Shaping a nanobody against a LysR substrate binding domain

The target is a LysR substrate binding domain protein from Gammaproteobacteria. The site combines a largely hydrophobic helix near the C-terminus with neighboring strands, short helices and a loop.

Target sequence: MAQLDSGKLDCAILAQVKETDPFIVVPLFEEPMKLAIYEGHSWQGRDTIEMNELSGEKLLMLEDGHCLRDQAMGFCFQAGAKEDTHFRATSLETLRNMVAAGSGITLLPDLAVPHESCRDGICYLNCIHPEPKRTVVLVYRPGSPLRGRYEQLAEAIYNLMSSYYSNKAR

Starting nanobody: QVQLVESGGGLVQPGGSLRLSCVDSRSLSGVVISNWYRQAPGKERELVAALLNGDYTKYADSVKGRFTISRDNAKNTVYLQMRDLKPEDTAVYYCNLVDLFFLSESPWGQGTQVTVSS

Predicted starting complex, target first:
Amino acid sequence: MAQLDSGKLDCAILAQVKETDPFIVVPLFEEPMKLAIYEGHSWQGRDTIEMNELSGEKLLMLEDGHCLRDQAMGFCFQAGAKEDTHFRATSLETLRNMVAAGSGITLLPDLAVPHESCRDGICYLNCIHPEPKRTVVLVYRPGSPLRGRYEQLAEAIYNLMSSYYSNKAR
Amino acid sequence: QVQLVESGGGLVQPGGSLRLSCVDSRSLSGVVISNWYRQAPGKERELVAALLNGDYTKYADSVKGRFTISRDNAKNTVYLQMRDLKPEDTAVYYCNLVDLFFLSESPWGQGTQVTVSS
Repeated sequence: MAQLDSGKLDCAILAQVKETDPFIVVPLFEEPMKLAIYEGHSWQGRDTIEMNELSGEKLLMLEDGHCLRDQAMGFCFQAGAKEDTHFRATSLETLRNMVAAGSGITLLPDLAVPHESCRDGICYLNCIHPEPKRTVVLVYRPGSPLRGRYEQLAEAIYNLMSSYYSNKAR
Repeated sequence: QVQLVESGGGLVQPGGSLRLSCVDSRSLSGVVISNWYRQAPGKERELVAALLNGDYTKYADSVKGRFTISRDNAKNTVYLQMRDLKPEDTAVYYCNLVDLFFLSESPWGQGTQVTVSS
């Protein structure tokens, strides 16, 4: 958003914006979040977890300034969970390493989760009731001379992700 | 800081082949959509191909069966292999990469010219 506001970029792809914005917003897809736990966690072996089961739990988060952090914090608060303020990760790799080391659990978007139920010391659970989801959108500046290009990009991503999720479902 | 560099364009005869490259200096999360699009003189921009993580692809109808998008994560490079080139493929080709984990900005490359003529 900052580079859009500065005029350096006319277009960005980000999670759903909350407030009135002068930019045009094109929805692309919905992406569920999954719970990442370390191998040996008491929930290992489950296929699903109810969101209310996170009540009282502490979750690892990314540093401030990441869009994923704000979304994960929202789901965390709705479930009655808290941020683990001792550990903030600067990257996906650091966050995964902290979970694998047993430092905590976290929420990750589905596209960042491997197909295996467990990999590299981390196990992944489907969250339900409710399923935490984010809406991914393309935003662009009104009146941009590249509007057609952005709309074609949005259509391509929408079609790609629709095919991807159809294949993943079988 | 972010740098996308397209290369591999040039002049080719009809029926020929070219491989375009797009190099990205970013350290991405590995959840990346790679896009190629083109603009011919006097025409609107057209999205040519899209790729998710090296597994899932979509192509414009006009290039299906002739063009292949691929990605080499070790080289941080996205390719567009173009075969059976036609004069209608003459355009500037642009690359775009999107990080879907952190939902990064979508920068544009400078483009590379492809000309197909006898």

Numbering runs sequentially along each chain, without an antibody scheme. Residues introduced by the word "target" belong to the target, and all others to the nanobody. At the start, CDR2 and parts of CDR1 and the framework lie along the helix spanning target R149 to Y164, while CDR3 reaches the strands and loop.

All structures and binding outcomes here are computed, not measured in experiments. Each mutant is made from and compared with the template, the best design so far, which is initially the starting nanobody.

Problem: In CDR2, L51 grazes target L160 and Y56 rests against target Y164. What does L51M/Y56D do?

Solution: It is predicted to impair binding and is dropped. The mutant cannot be placed reliably on the target. Trading an aromatic ring for a short acid may cost helix packing, though the substitutions are not tested separately.

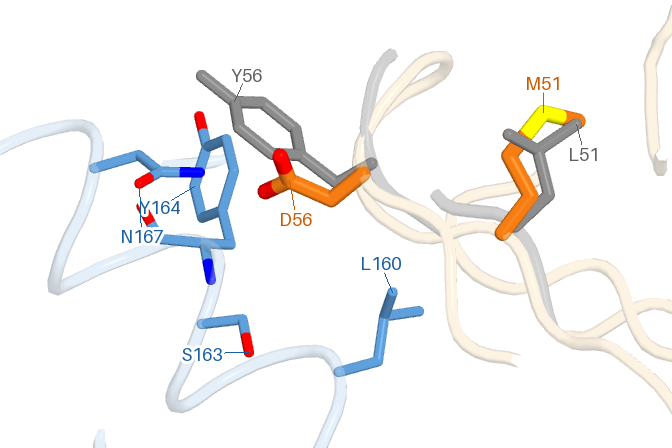
L51M/Y56D laid onto the template's pose beside target L160, S163, Y164 and N167, with old side chains gray, new ones orange and target residues blue. Each close-up shows one of several predicted models, with close polar atoms joined by dashes; the text follows the consensus of the predictions, so the two can differ.

Problem: A50 in CDR2 brushes target L160. In CDR3, L100 contacts target F29 and L111 and makes a backbone hydrogen bond to target R134, while E105 meets target L9. How does A50F/L100Q/E105Y fare?

Solution: The trio is predicted to impair binding, so the template stays. The new contacts are uncertain. Polar glutamine may suit leucine's greasy surroundings poorly, or either new ring may crowd the interface.

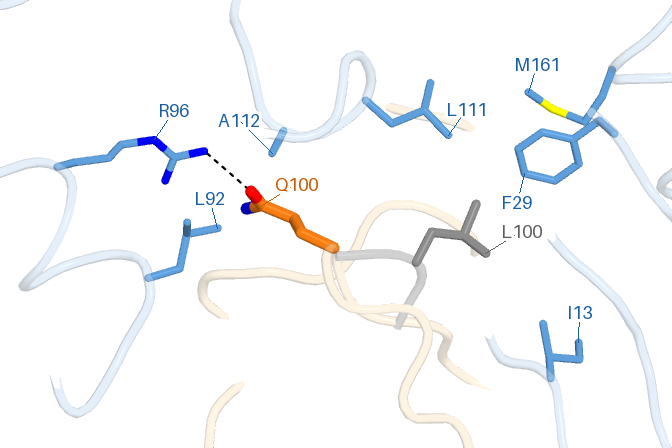
L100Q with target I13, F29, L111 and A112.

Problem: S29 in CDR1 lightly touches target L92, as S104 in CDR3 does target I13. What follows from S29D/S104A?

Solution: Predicted binding is about the same, and neither substitution is kept. In a shifted pose, A104 sits against target I13 and D29 hydrogen bonds to the backbone of target L92 and E93. Repulsion between D29 and target E93 may offset those gains.

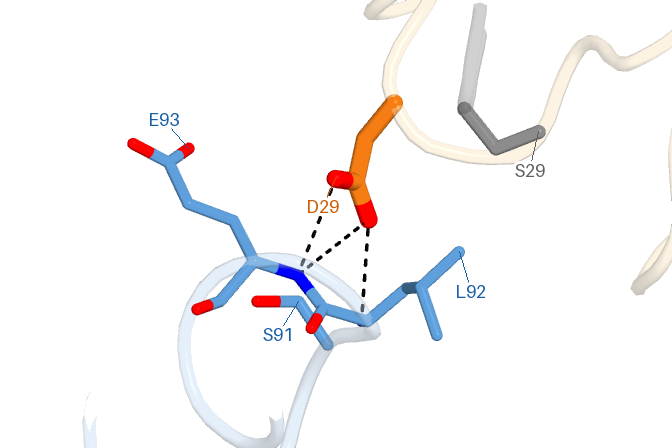
S29D with target S91, L92 and E93.

Problem: T57 in CDR2 skims target L160, and F101 in CDR3 nestles among target L68, L92, L108, P109 and A112. What happens with T57W/F101W?

Solution: Little change in binding is predicted, and the template stands. W101 meets the same partners as phenylalanine, while W57 remains peripheral. The hydrophobic pocket apparently accepts a larger ring without rewarding it.

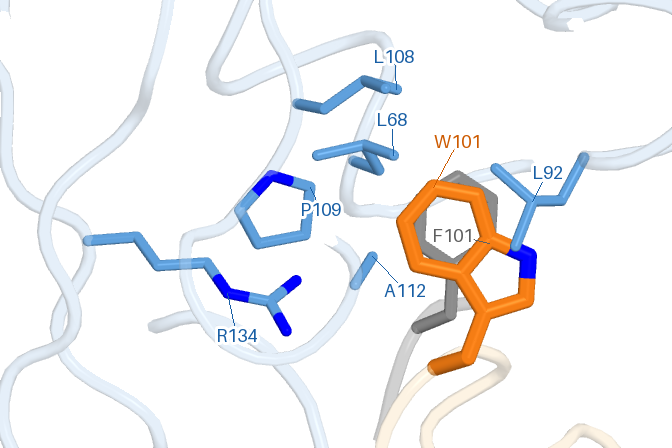
F101W with target L68, L92, L108, P109 and A112.

Problem: V31 in CDR1 lies against target L111 and A112, and L52 in CDR2 against target L160, M161 and Y164. What is the effect of V31L/L52H?

Solution: The pair is predicted to impair binding greatly and is discarded. No dependable pose emerges. Histidine may be too polar for this part of the helix, and leucine may overfill valine's space.

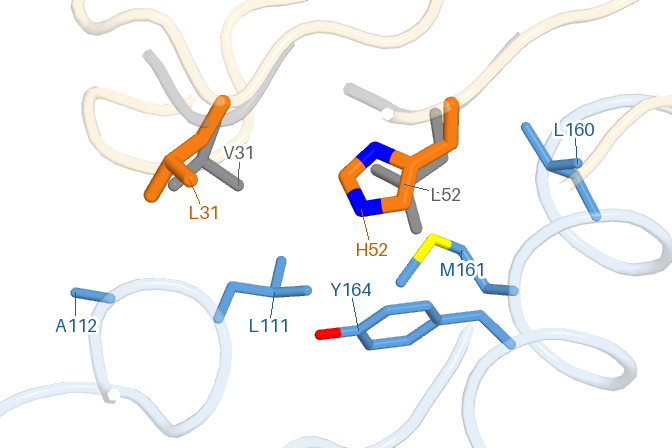
V31L/L52H with target L111, A112, L160, M161 and Y164.

Problem: L52 and Y56 share target Y164, with L52 also reaching target L160 and M161. How does L52I/Y56L compare?

Solution: This mutant is predicted to impair binding and is set aside. Its placement is unresolved. Since both new residues are hydrophobic, shape probably matters too, whether the branching at 52 or the flat ring at 56.

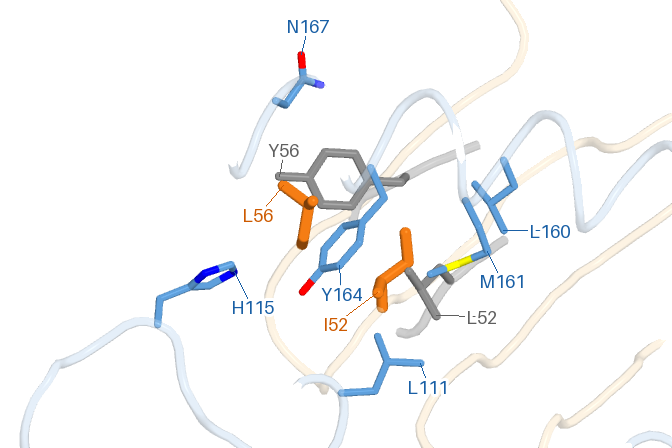
L52I/Y56L with target L160, M161, Y164 and N167.

Problem: A50 just reaches target L160, V98 in CDR3 contacts target I13, and F101 fills the pocket around target L92 and L108. What does A50G/V98Y/F101G bring?

Solution: A large impairment of binding is predicted, leaving the template in place. Without a trustworthy pose, the reason is a guess: glycine would empty the pocket and loosen CDR3, but tyrosine at 98 could also clash.

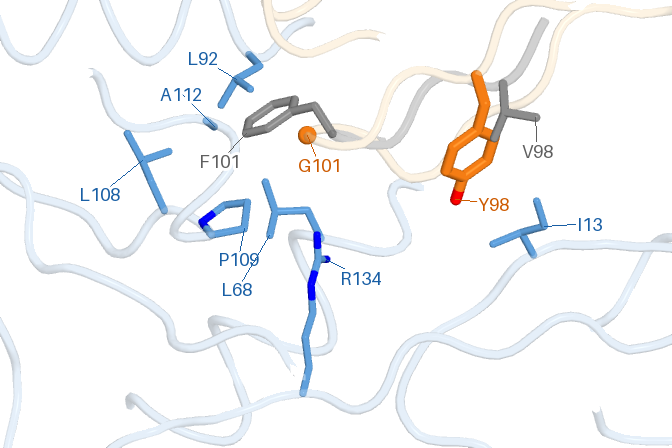
V98Y/F101G with target I13, L68, L92, L108 and P109.

Problem: L103 in CDR3 lies across target I13, L14, A15 and R134 on the strands, and E105 touches target L9. What comes of L103R/E105Y?

Solution: Binding is predicted to stay roughly level, and the mutant is not adopted. The pose moves, leaving R103 only grazing target I13 and Y105 grazing target Q3 and L4. New contacts may compensate: V32 meets target L111, L100 meets target A112, and N53 hydrogen bonds to the backbone of target V113.

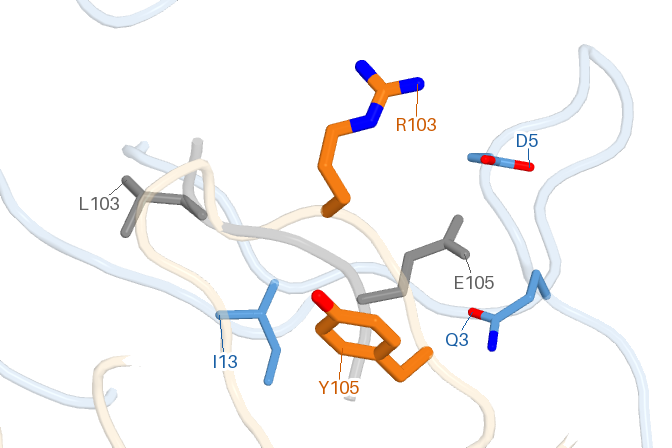
L103R/E105Y with target Q3, D5 and I13, the template laid onto the mutant's pose.

Problem: In CDR2, A50 has marginal contact with target L160, and G54 has no consistent partner. Where does A50T/G54D lead?

Solution: It is predicted to improve binding and becomes the template. T50 and Y56 now press on target L160, and Y56 hydrogen bonds to the backbone of target S163, although L52 leaves target L160 and E105 leaves target L9. Threonine plausibly fills a small gap without phenylalanine's bulk. D54 finds no steady partner but could act indirectly.

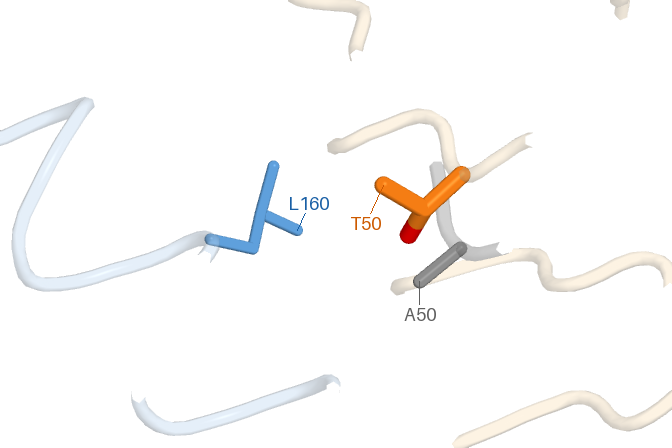
A50T with target L160.

Problem: L52 now contacts target M161 and Y164, and F102 in CDR3 leans on target H66. How does L52Y/F102M turn out?

Solution: These substitutions are predicted to impair binding severely, and neither is kept. The complex cannot be modelled with confidence. Every replacement of L52 has accompanied a loss, suggesting a close fit for leucine, though none was made alone.

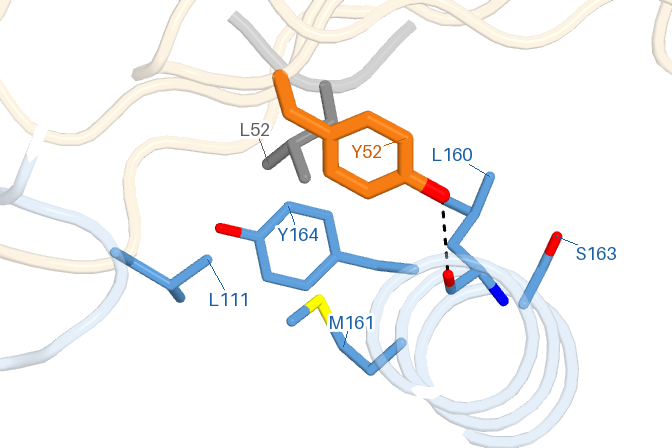
L52Y with target L111, L160, M161, S163 and Y164.

Problem: In this template, L51 has no lasting target contact and E105 lies against target L153. What should we expect from L51N/E105L?

Solution: Predicted binding improves, and both substitutions enter the template. L105 bridges target C11, I13 and L153, N51 merely brushes target L160, and Y56 loses its hydrogen bond to target S163. Replacing a charge with leucine in a nonpolar patch is the likeliest benefit, though N51 may contribute.

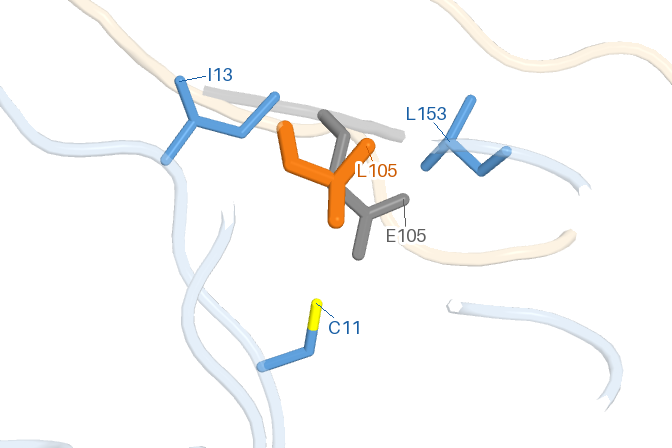
E105L with target C11, I13 and L153.

Problem: I33 in CDR1 contacts target I157, L160 and M161. In CDR2, D55 skims target H115 and Y164, while K58 touches target L160 and hydrogen bonds to target S163. What does I33M/D55Y/K58L do?

Solution: The combination is predicted to impair binding and is dropped. M33 trades target M161 for target A156, Y55 settles against target Y164, and L58 makes no steady contact. L52 also loses target M161. The reduced hold on the helix may outweigh the new ring's contribution.

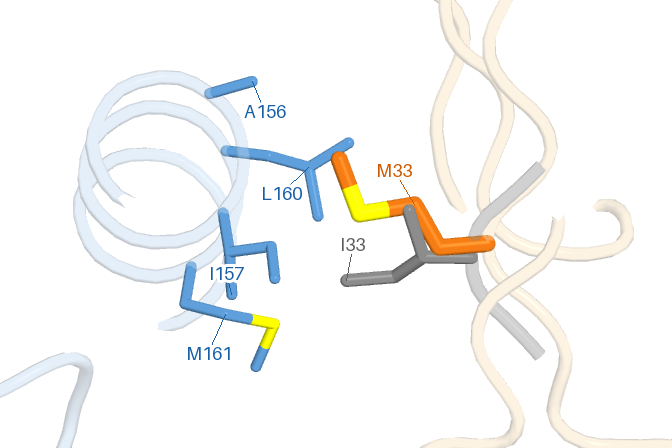
I33M with target A156, I157, L160 and M161.

Problem: Y56 covers target L160, S163 and Y164 and hydrogen bonds to target N167. V98 touches target I13, and F102 now meets target S91. How does Y56F/V98I/F102P fare?

Solution: Together they are predicted to improve binding, and all are carried forward. F56 keeps the same neighbors without the hydrogen bond, I98 adds target I157, and P102 contacts target D64. The ring at 56 seems to matter more than its hydroxyl, isoleucine may fill spare room, and proline may steady CDR3. Their shares cannot be separated.

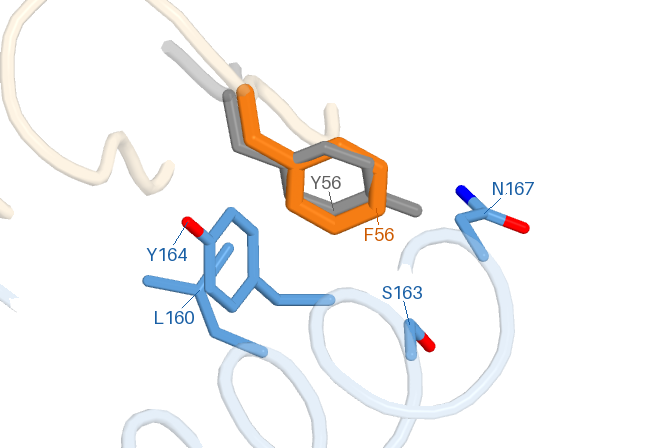
Y56F with target L160, S163, Y164 and N167.

Problem: N51 grazes target L160. F101 now sits among target L62, G65, H66, L92, L108 and P109, and L103 covers target I13, L14, A15 and V136. What follows from N51G/F101L/L103I?

Solution: The mutant is predicted to impair binding sharply, so the template holds. G51 still grazes target L160, and I103 keeps its strand partners and adds target R134. L101 gains target L68 and A112 but loses target L62, G65, H66 and L108, making the missing ring the leading suspect.

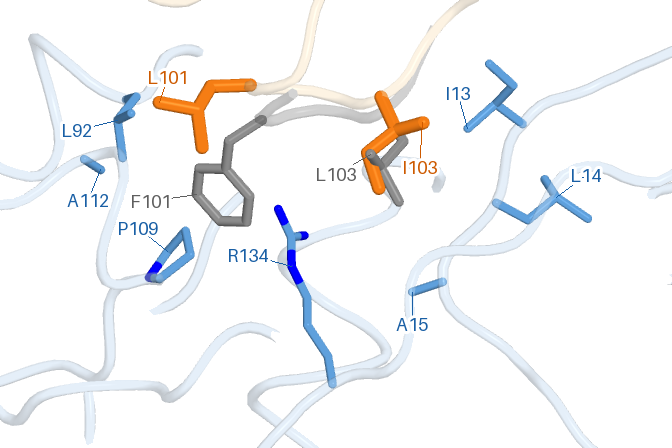
F101L/L103I with target I13, L14, A15, L92, P109, A112 and R134.

Problem: F101 occupies that same pocket, and L105 contacts target I13 and L153. What is the effect of F101R/L105I?

Solution: Predicted binding is heavily impaired, and the pair is rejected. R101 contacts target L92 and A112 but lies near the positive charge of target R96, and L100 loses its backbone bond to target R134. I105 retains leucine's partners and adds target C11 and A12, so the charge at 101 is the more probable cause.

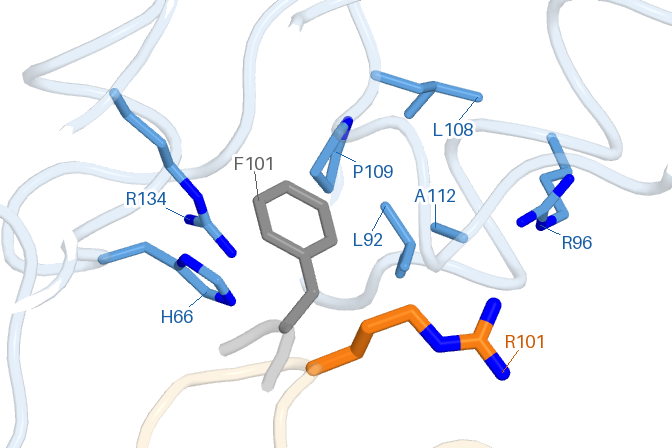
F101R with target H66, L92, R96, L108, P109 and A112.

Problem: V31 rests on target L111 and A112, and L105 on target I13 and L153. What happens with V31W/L105F?

Solution: It is predicted to impair binding by a wide margin and is not kept. Both rings retain the old partners, W31 adds a hydrogen bond to the backbone of target L111, and F105 reaches target C11, while L100 loses target F29. These contacts do not explain so large a loss, though crowding is possible.

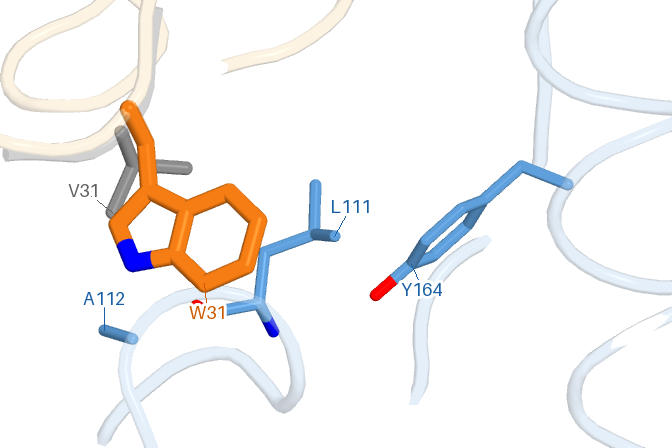
V31W with target L111, A112 and Y164.

The best design carries A50T/L51N/G54D/Y56F/V98I/F102P/E105L. Together these are predicted to improve binding greatly over the start, with a confidently modelled interface.

Final sequence: QVQLVESGGGLVQPGGSLRLSCVDSRSLSGVVISNWYRQAPGKERELVATNLNDDFTKYADSVKGRFTISRDNAKNTVYLQMRDLKPEDTAVYYCNLIDLFPLSLSPWGQGTQVTVSS

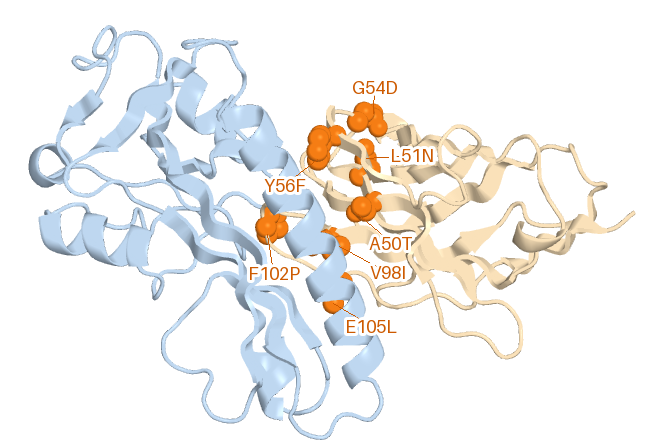
The final complex, with the target pale blue, the nanobody pale orange and side chains that differ from the start as orange spheres.

What does this target want? Every mutant combines substitutions, so preferences at single positions are inferences. Along the helix bearing target L160, M161 and Y164, the predictions favor isoleucine at 33, a compact threonine at 50, leucine at 52, an aromatic ring at 56 and lysine at 58 to hydrogen bond with target S163. Beside target L111 and A112, they favor the small V31.

In CDR3, they favor an aromatic residue at 101 for the pocket lined by target L92, L108 and P109, with proline accepted at 102. Aliphatic side chains at 98, 103 and 105 surround target I13, while L100 supplies nonpolar contact and a backbone bond to target R134. The predictions argue against glycine, leucine or arginine at 101, replacing L52, removing the ring at 56, enlarging V31, and placing bulky rings at 50 or 98.